Researcher: The target is [ribosomal protein bS18]-alanine N-acetyltransferase from Chloroflexota.

Target sequence: MASEDISAVLEIDQVSFSNPWPERSYRYELAENPAAQLFVAKLDDGALIAYLGYWLIGDEVHISTFAVHPEFRRQGIGENLLKNALADAAKRGAQVATLEVRASNEAAIKLYGKLGFKVGGSLEGYYHDNDEEAILMSMNGGLAQFSETSQ

Starting minibinder sequence: QEPDPLQVKLFALGEYARRRGNVELAVLYFELFLASFDPEDDVPEIRREKEEARRYVEEQRRAAQ

Computed backbone of the complex, before any changes:
């Protein structure tokens, strides 16, 4: 992700989340957060259709933000972007991957389960719009499998 | 003045790590949380969390001496 990508990211962010990140947060992540890595997926014409951010903290990679443009969902784009990010994190020394997801988001939970994430806990009232719990999912080991498929 | 979702997430992850007894990870998340604020940021809804995170990090640094 480059600073020129932020406006397109914000457009997807606003239609994907009830509490989207403000522009200054994406700028902070690109320029000032040493733990952050930010990835984008684009069509051949340059149109941005998905993005993912992570934080690498110790040997843990945490997926900080992740969305696919509504018109491009259920085409494997998100799954590929996540696999690429996990491969990158594994090359940087990550041993554990974590994320949180709305308890009501059954499709995302199922996708993460397919990739090897397992439910490990919850954060009560995490989503302020309706006090919904965040389901914490983790993948403990096995990230190297994603690096092996990048060839 | 609503708190930045990035900041809310960092604090929540620090708290979760602390509750599980993972002191090292909790300190790292709380340090990232504190670093995410401009020096003049004063958002009332997250002021208590800033104080709690700062106190925890200081206590753990002192205990490590």

Modeller: Every structure, and every gain, loss or lack of change in binding, is computed rather than measured.

Researcher: Is Pro5→His/Ala12→Phe/Tyr16→Ser an upgrade for the binder?

Modeller: No, it is a large predicted downgrade from the starting baseline. In the binder's first helix, Pro5 rests against target Asn19 and Trp21, Ala12 meets target Tyr126, and Tyr16 lies on target Leu123 and Leu136 while hydrogen-bonding to the Gly120 backbone. Serine is probably too short to do the same, but the mutant has no reliable pose, and no one mutation can be blamed.

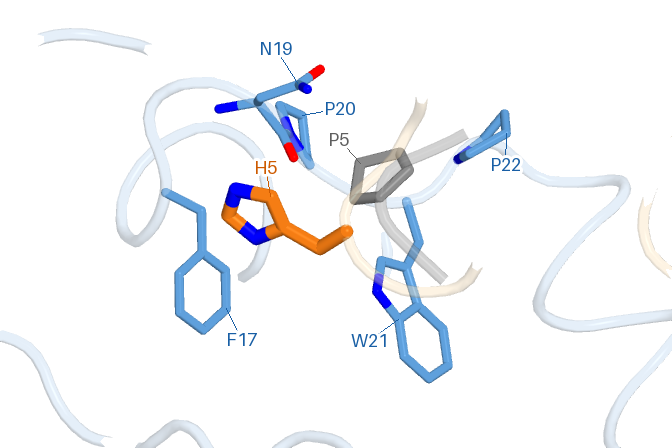
Pro5→His near target Asn19, Trp21 and Pro22, with the old side chain gray, the new one orange and target residues blue. Here and below, any dashes link polar atoms that lie close in one sampled model; some don't hold up in repeat predictions, and the text doesn't count them.

Researcher: Does Leu13→Tyr/Tyr16→Phe/Leu28→Phe bind more tightly than the baseline?

Modeller: No, predicted binding is far weaker. Tyr13 keeps target His62 and reaches Leu136 and Glu100, but gives up leucine's contact with Trp55. Phe16, lacking a hydroxyl, loses the bond to target Gly120 and also leaves Leu123. In the second helix, Phe28 still meets target Ile57, but binder Leu32 no longer does. The lost contacts may outweigh the new ones.

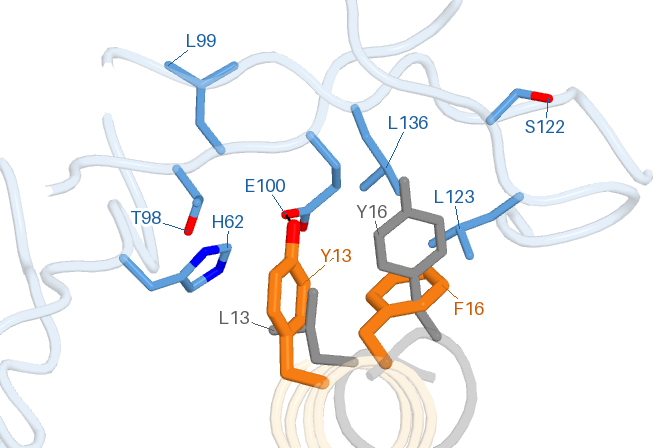
Leu13→Tyr/Tyr16→Phe with target His62, Glu100, Leu123 and Leu136.

Researcher: Does Asp4→His/Leu25→Asn/Tyr29→Asn reduce binding?

Modeller: Yes, it is predicted to reduce it sharply. Binder Asp4 forms a salt bridge with target Arg24 and a hydrogen bond with Ser25, while binder Leu25 and Tyr29 cover target Ile57. Small, polar asparagines plausibly suit that hydrophobic patch poorly, though the mutant cannot be placed with confidence.

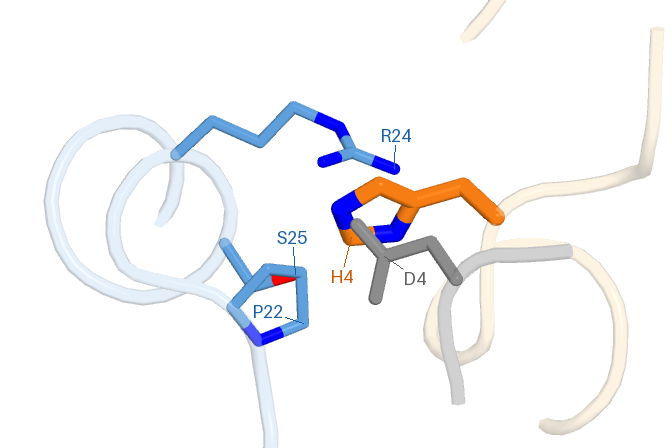
Asp4→His beside target Pro22, Arg24 and Ser25.

Researcher: Is Leu10→Val/Leu28→Glu/Tyr29→Leu a neutral change?

Modeller: No, it is computed to be very detrimental. It shortens the leucine touching target Trp55, puts a charge beside target Ile57, and removes the hydroxyl bonded to target Glu60. Any of these could hurt, and there is no dependable pose to tell them apart.

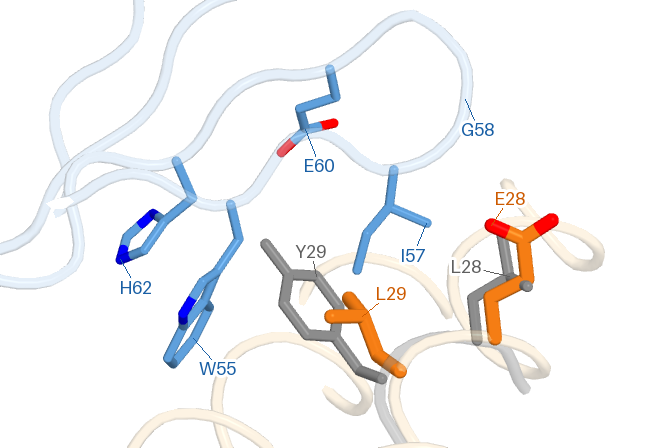
Leu28→Glu/Tyr29→Leu near target Trp55, Ile57 and Glu60.

Researcher: Does Glu2→Arg weaken or strengthen binding?

Modeller: Neither; predicted binding is steady. Glu2, in the binder's opening loop, has no lasting target contact, whereas arginine touches and hydrogen-bonds to target Asn19. A bond from a presumably mobile end may be worth little, and the mutation is not kept.

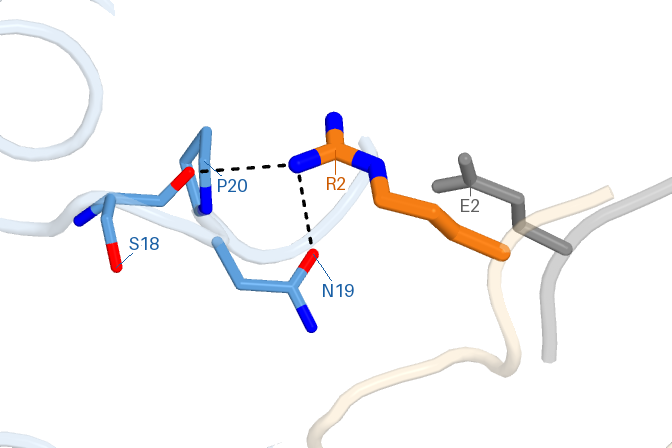
Glu2→Arg beside target Ser18, Asn19 and Pro20.

Researcher: Is Val8→Ser/Ala12→Phe/Ala35→Lys likely to gain or lose affinity?

Modeller: It is expected to lose affinity. Ser8 drops valine's faint contact with target His128, and Lys35 only grazes target Tyr28, as alanine does. Phe12 adds target Leu123 to its contact with Tyr126, but binder Lys9 loses that tyrosine. The larger ring may disturb its neighbours, although its effect is not isolated.

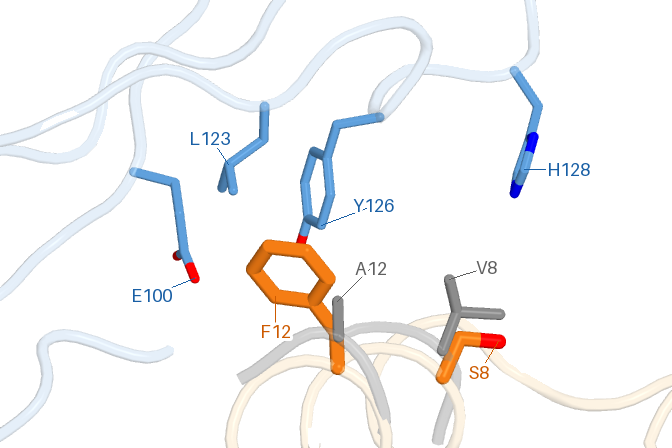
Val8→Ser/Ala12→Phe with target Leu123, Tyr126 and His128.

Researcher: Is Asp4→Asn/Leu10→Met/Tyr16→Arg an upgrade?

Modeller: No, it is more of a predicted sidegrade, so the baseline stays. Asn4 loses the salt bridge to target Arg24 but keeps Pro22 and Ser25, and Met10 still meets target Trp55. Arg16 reproduces tyrosine's contacts with target Gly120, Leu123 and Leu136, probably because it too has a long body tipped with a hydrogen-bond donor.

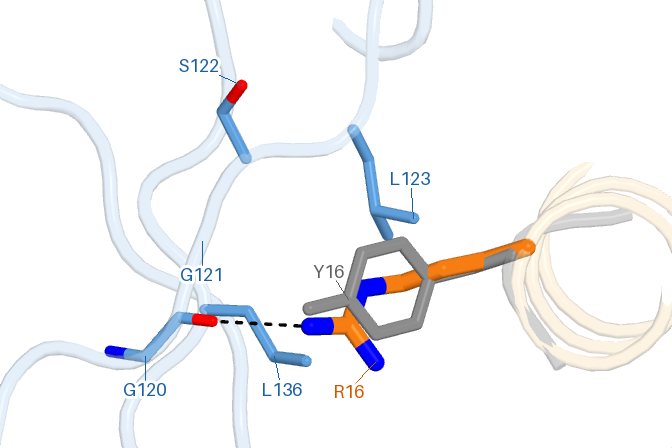
Tyr16→Arg near target Gly120, Leu123 and Leu136.

Researcher: Does Leu6→Phe/Gln7→Leu/Tyr29→Phe bind more tightly than the baseline?

Modeller: No, modelled binding is weaker. Phe6 retains leucine's contacts with target Trp21, Ser25, Glu29 and Trp55 and adds Tyr28. However, Leu7 loses a glancing contact with target Arg24, Phe29 cannot hydrogen-bond to target Glu60, and binder Leu32 leaves target Ala35 and Ile57. The second helix may sit less well as a result.

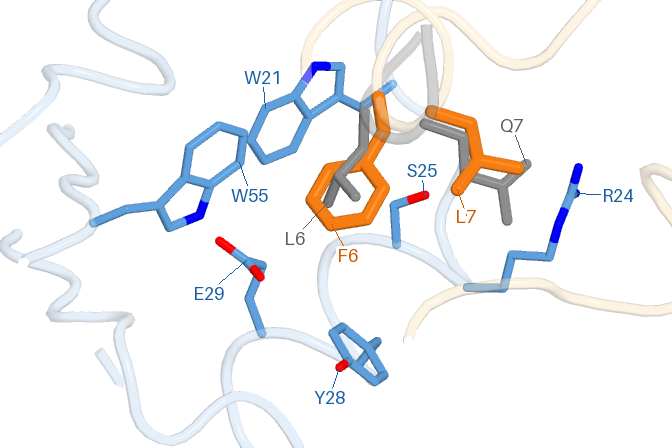
Leu6→Phe/Gln7→Leu among target Trp21, Arg24, Tyr28 and Trp55.

Researcher: Does Ser36→Ala reduce binding?

Modeller: No, it increases predicted binding, and this mutant becomes the baseline. Both side chains lie against target Tyr28, but alanine is less polar and favors a helix, which may seat this end of the second helix better. Neighbouring binder Phe37 now reaches target Arg24, Ser25 and Tyr28, although binder Leu6 loses target Trp55.

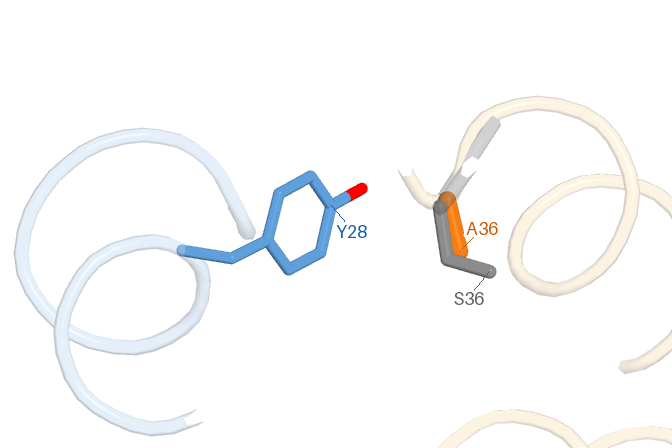
Ser36→Ala beside target Tyr28.

Researcher: Is Pro5→Lys neutral as far as binding goes?

Modeller: No, it is predicted to be highly detrimental. In this baseline, proline nestles against target Trp21 and Pro22, while lysine merely brushes Asn19 and Trp21. The pose shifts, and binder Asp4 loses target Pro22, Arg24 and Ser25. New contacts with target Phe17 and Arg102 do not compensate. Proline's compact, rigid ring probably positions the start of the helix.

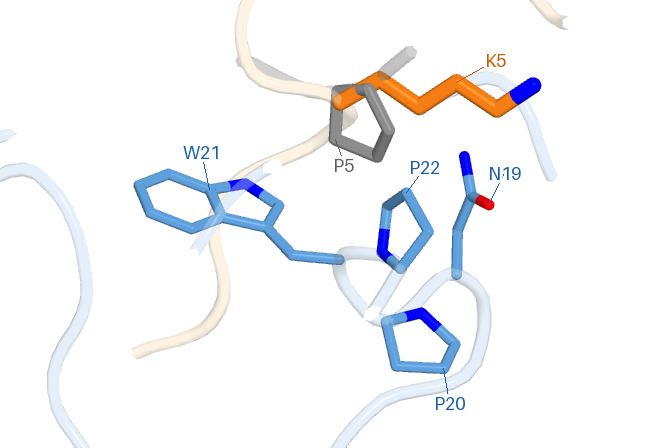
Pro5→Lys near target Asn19, Trp21 and Pro22.

Researcher: Does Lys9→Glu/Leu28→Gly/Leu34→Val weaken or strengthen binding?

Modeller: Neither; computed binding is steady and the baseline stays. Glu9 gives up lysine's salt bridge to target Glu100 but keeps the surrounding packing and hydrogen-bonds to target His62. Gly28 nearly loses target Ile57, suggesting that the leucine is dispensable. Binder position 34 has no stable contact either way.

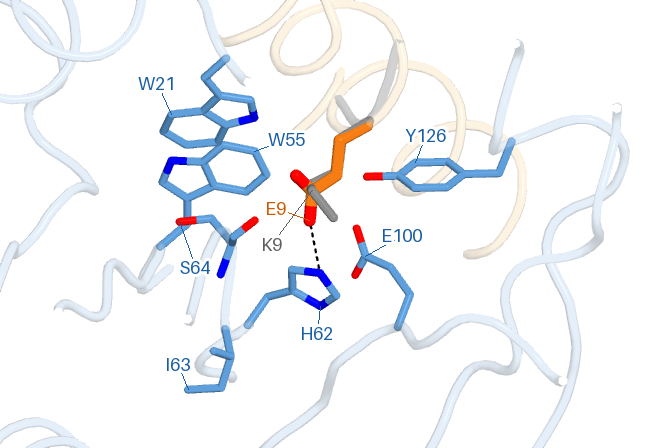
Lys9→Glu among target Trp55, His62, Glu100 and Tyr126.

Researcher: Is Lys9→Glu alone likely to gain or lose affinity?

Modeller: Likely neither; predicted affinity holds, and the mutation is not adopted. Glutamate puts a like charge near target Glu100 and exchanges a hydrogen bond with Tyr126 for one with His62, yet still fits against target Trp55, Ser64, Glu100 and Tyr126. Reach and hydrogen bonding seem to matter more here than the sign of the charge.

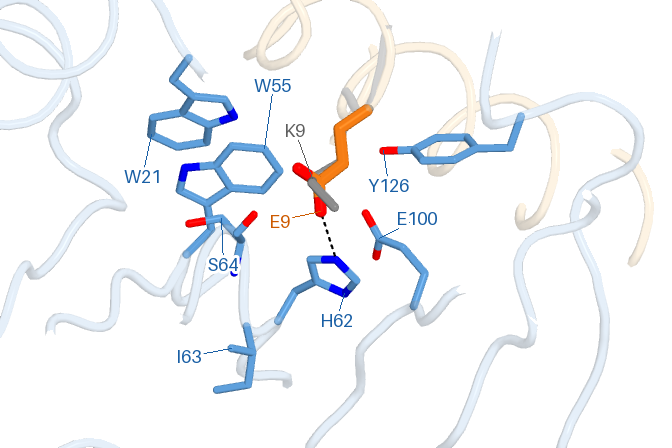
Lys9→Glu with target His62, Ser64 and Glu100.

Researcher: Is Asp4→Asn/Lys9→Gln/Glu40→Ala an upgrade?

Modeller: Yes, it is a predicted upgrade, and all three mutations enter the baseline. Gln9 keeps lysine's packing, and its neutral amide hydrogen-bonds to target Glu100 and the Ser64 backbone. Asn4 keeps the bond to target Ser25 but loses the salt bridge to Arg24. That arginine now meets binder Asp38 and Ala40, where Glu40 has no steady contact, and pairs with binder Asp41. Either region could supply the gain.

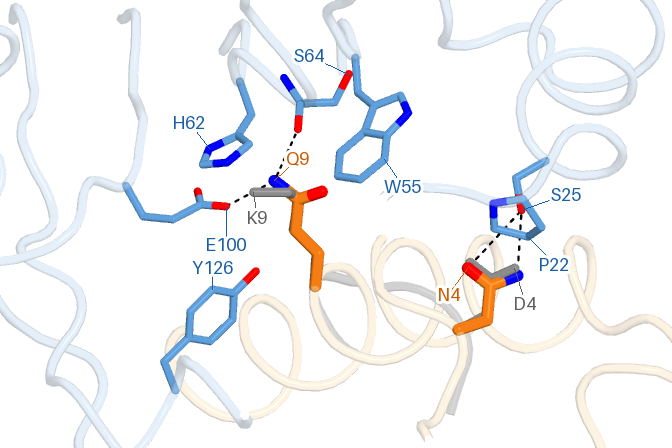
Asp4→Asn/Lys9→Gln with target Pro22, Ser25, Ser64 and Glu100.

Researcher: Does Leu6→Pro/Gln9→Ile/Leu28→Met bind more tightly than this baseline?

Modeller: No, binding is predicted to be much weaker, and no trustworthy pose emerges. Proline may distort the helix where binder Leu6 contacts target Trp21 and Trp55, and isoleucine cannot make glutamine's side-chain hydrogen bonds. Methionine beside target Ile57 looks milder, but the effects are not separable.

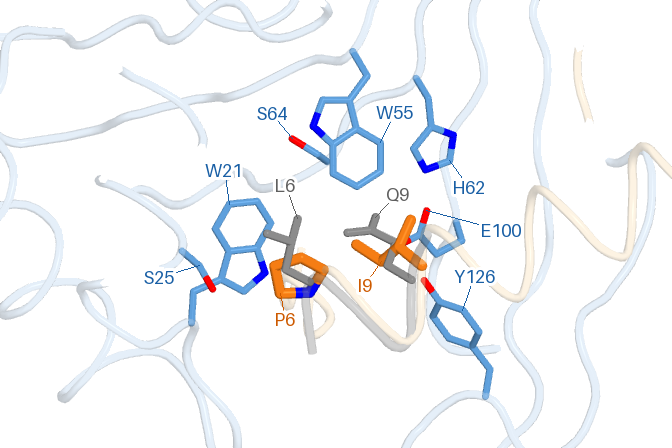
Leu6→Pro/Gln9→Ile near target Trp21, Trp55, Ser64 and Glu100.

Researcher: Does Gln9→Asn reduce binding?

Modeller: Yes, the predicted reduction is large, and the binder's placement becomes uncertain. Asparagine carries the same amide on a chain one carbon shorter, so it probably cannot span the distance to target Ser64 and Glu100. That fits the tolerance for lysine and glutamate, which both reach further than asparagine.

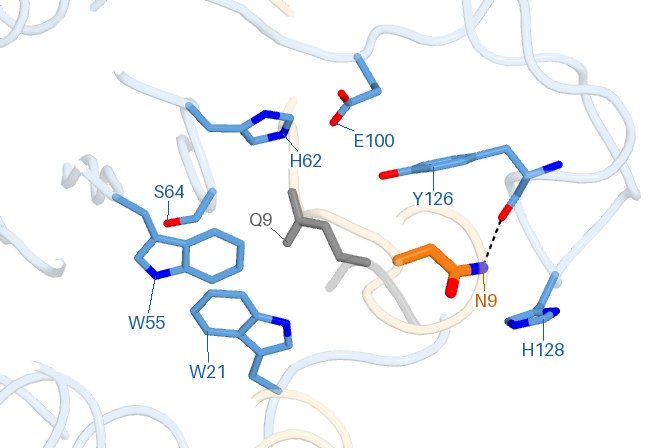
Gln9→Asn among target Trp55, Ser64, Glu100 and Tyr126.

Researcher: Is Glu2→Tyr/Leu13→Val/Ala40→Gln a neutral change?

Modeller: Yes, it is modelled as neutral and is not carried forward. Tyr2 expands a faint contact into packing with target Asn19, His128 and Asp129, and Gln40 adds a hydrogen bond to target Arg24. The shorter Val13 keeps target His62 but loses Trp55, and binder Gln9 loses target Tyr126. Gains and losses may cancel.

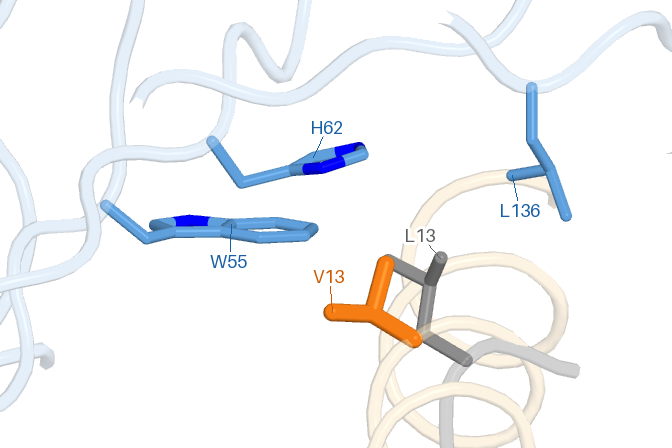
Leu13→Val beside target Trp55, His62 and Leu136.

Researcher: Does Leu6→Ile/Tyr29→Phe/Ala40→Ile weaken or strengthen binding?

Modeller: It greatly weakens predicted binding. Isoleucine branches nearer the backbone than leucine and may fit poorly against target Trp21 and Trp55. Phe29 removes a hydroxyl from the ring on target Trp55 and Ile57, and Ile40 adds bulk by target Arg24. With no credible pose, the contacts cannot explain so large a loss.

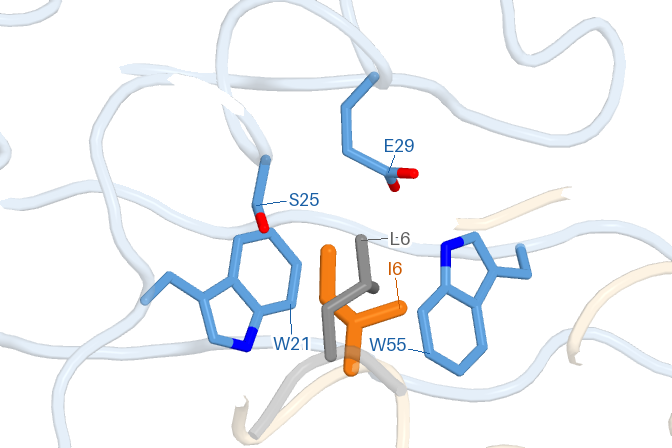
Leu6→Ile among target Trp21, Ser25, Glu29 and Trp55.

Researcher: Is Pro5→Trp/Val8→Thr/Tyr29→Leu likely to gain or lose affinity?

Modeller: It is expected to lose a great deal, and its pose is unresolved. Bulky tryptophan replaces the proline on target Asn19 and Trp21, threonine adds polarity by target His128, and leucine removes the ring on target Trp55 and Ile57. Every mutant replacing binder Pro5 or Tyr29 so far fares poorly, so both changes are suspects.

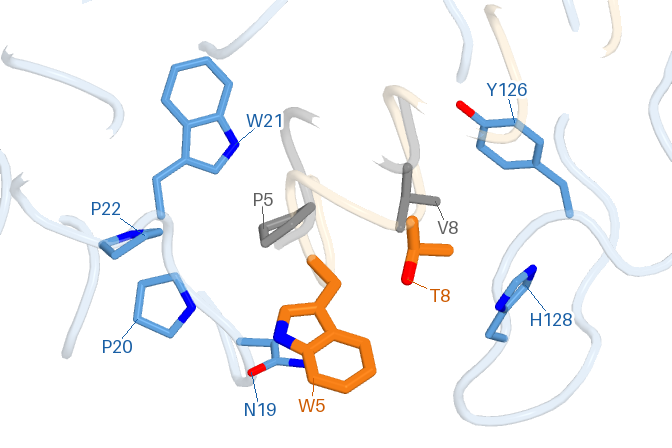
Pro5→Trp/Val8→Thr near target Asn19, Trp21 and His128.

Researcher: Is Leu6→Met/Leu28→Gly/Glu49→His an upgrade?

Modeller: Yes, it is a predicted upgrade and becomes the baseline. Met6 touches the same target residues as leucine: Trp21, Ser25, Glu29 and Trp55. Gly28 hardly reaches target Ile57, and position 49, in the binder's third helix, has no steady contact before or after. Flexible, unbranched methionine may settle better against the tryptophans, but it is not isolated, and the contacts do not explain the gain.

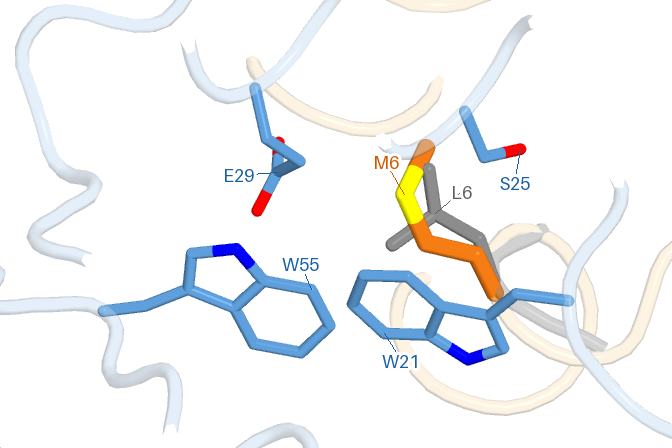
Leu6→Met among target Trp21, Ser25, Glu29 and Trp55.

Researcher: Which design is best overall?

Modeller: That last mutant is, with a confidently modelled interface and far better predicted binding than the start. It carries Asp4→Asn/Leu6→Met/Lys9→Gln/Leu28→Gly/Ser36→Ala/Glu40→Ala/Glu49→His.

Final sequence: QEPNPMQVQLFALGEYARRRGNVELAVGYFELFLAAFDPADDVPEIRRHKEEARRYVEEQRRAAQ

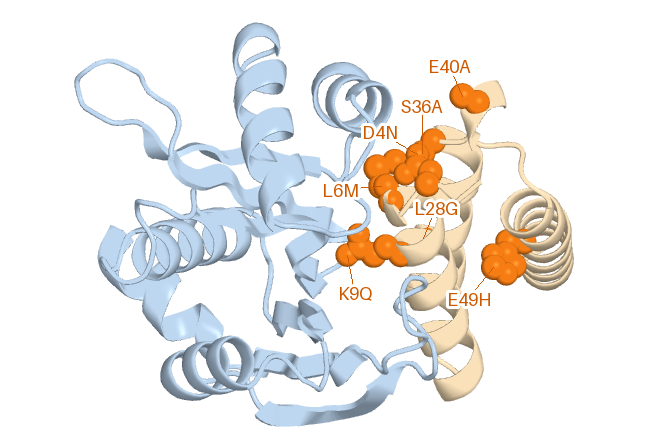
The whole final complex, with the target pale blue, the binder pale orange and side chains that differ from the start as orange spheres.

Researcher: What does this target want from a binder?

Modeller: The predictions favor a first helix fitted closely to target Trp21 and Trp55, with proline at binder position 5, methionine or leucine at 6 and 10, and an aliphatic residue such as leucine at 13. Position 9 suits a long polar side chain, with glutamine in the best design. Asparagine or aspartate at 4 bonds to target Ser25, a small alanine at 12 sits on target Tyr126, and tyrosine or arginine at 16 covers target Leu123 and Leu136.

On the second helix, they favor binder Leu25, Tyr29 and Leu32 around target Ile57, while position 28 can do without a side chain. Alanine at 36 against target Tyr28 is the only gain traced to a single mutation. In the following loop, binder Asp38, Ala40 and Asp41 engage target Arg24.

The clearest things to avoid are lysine in place of binder Pro5 and shortening Gln9 to asparagine. The predictions also disfavor proline, isoleucine or phenylalanine at 6, phenylalanine at 12 and replacing Tyr29, though that evidence comes only from combined mutations. Extra contacts alone are a poor guide, since several mutants add them with no predicted benefit.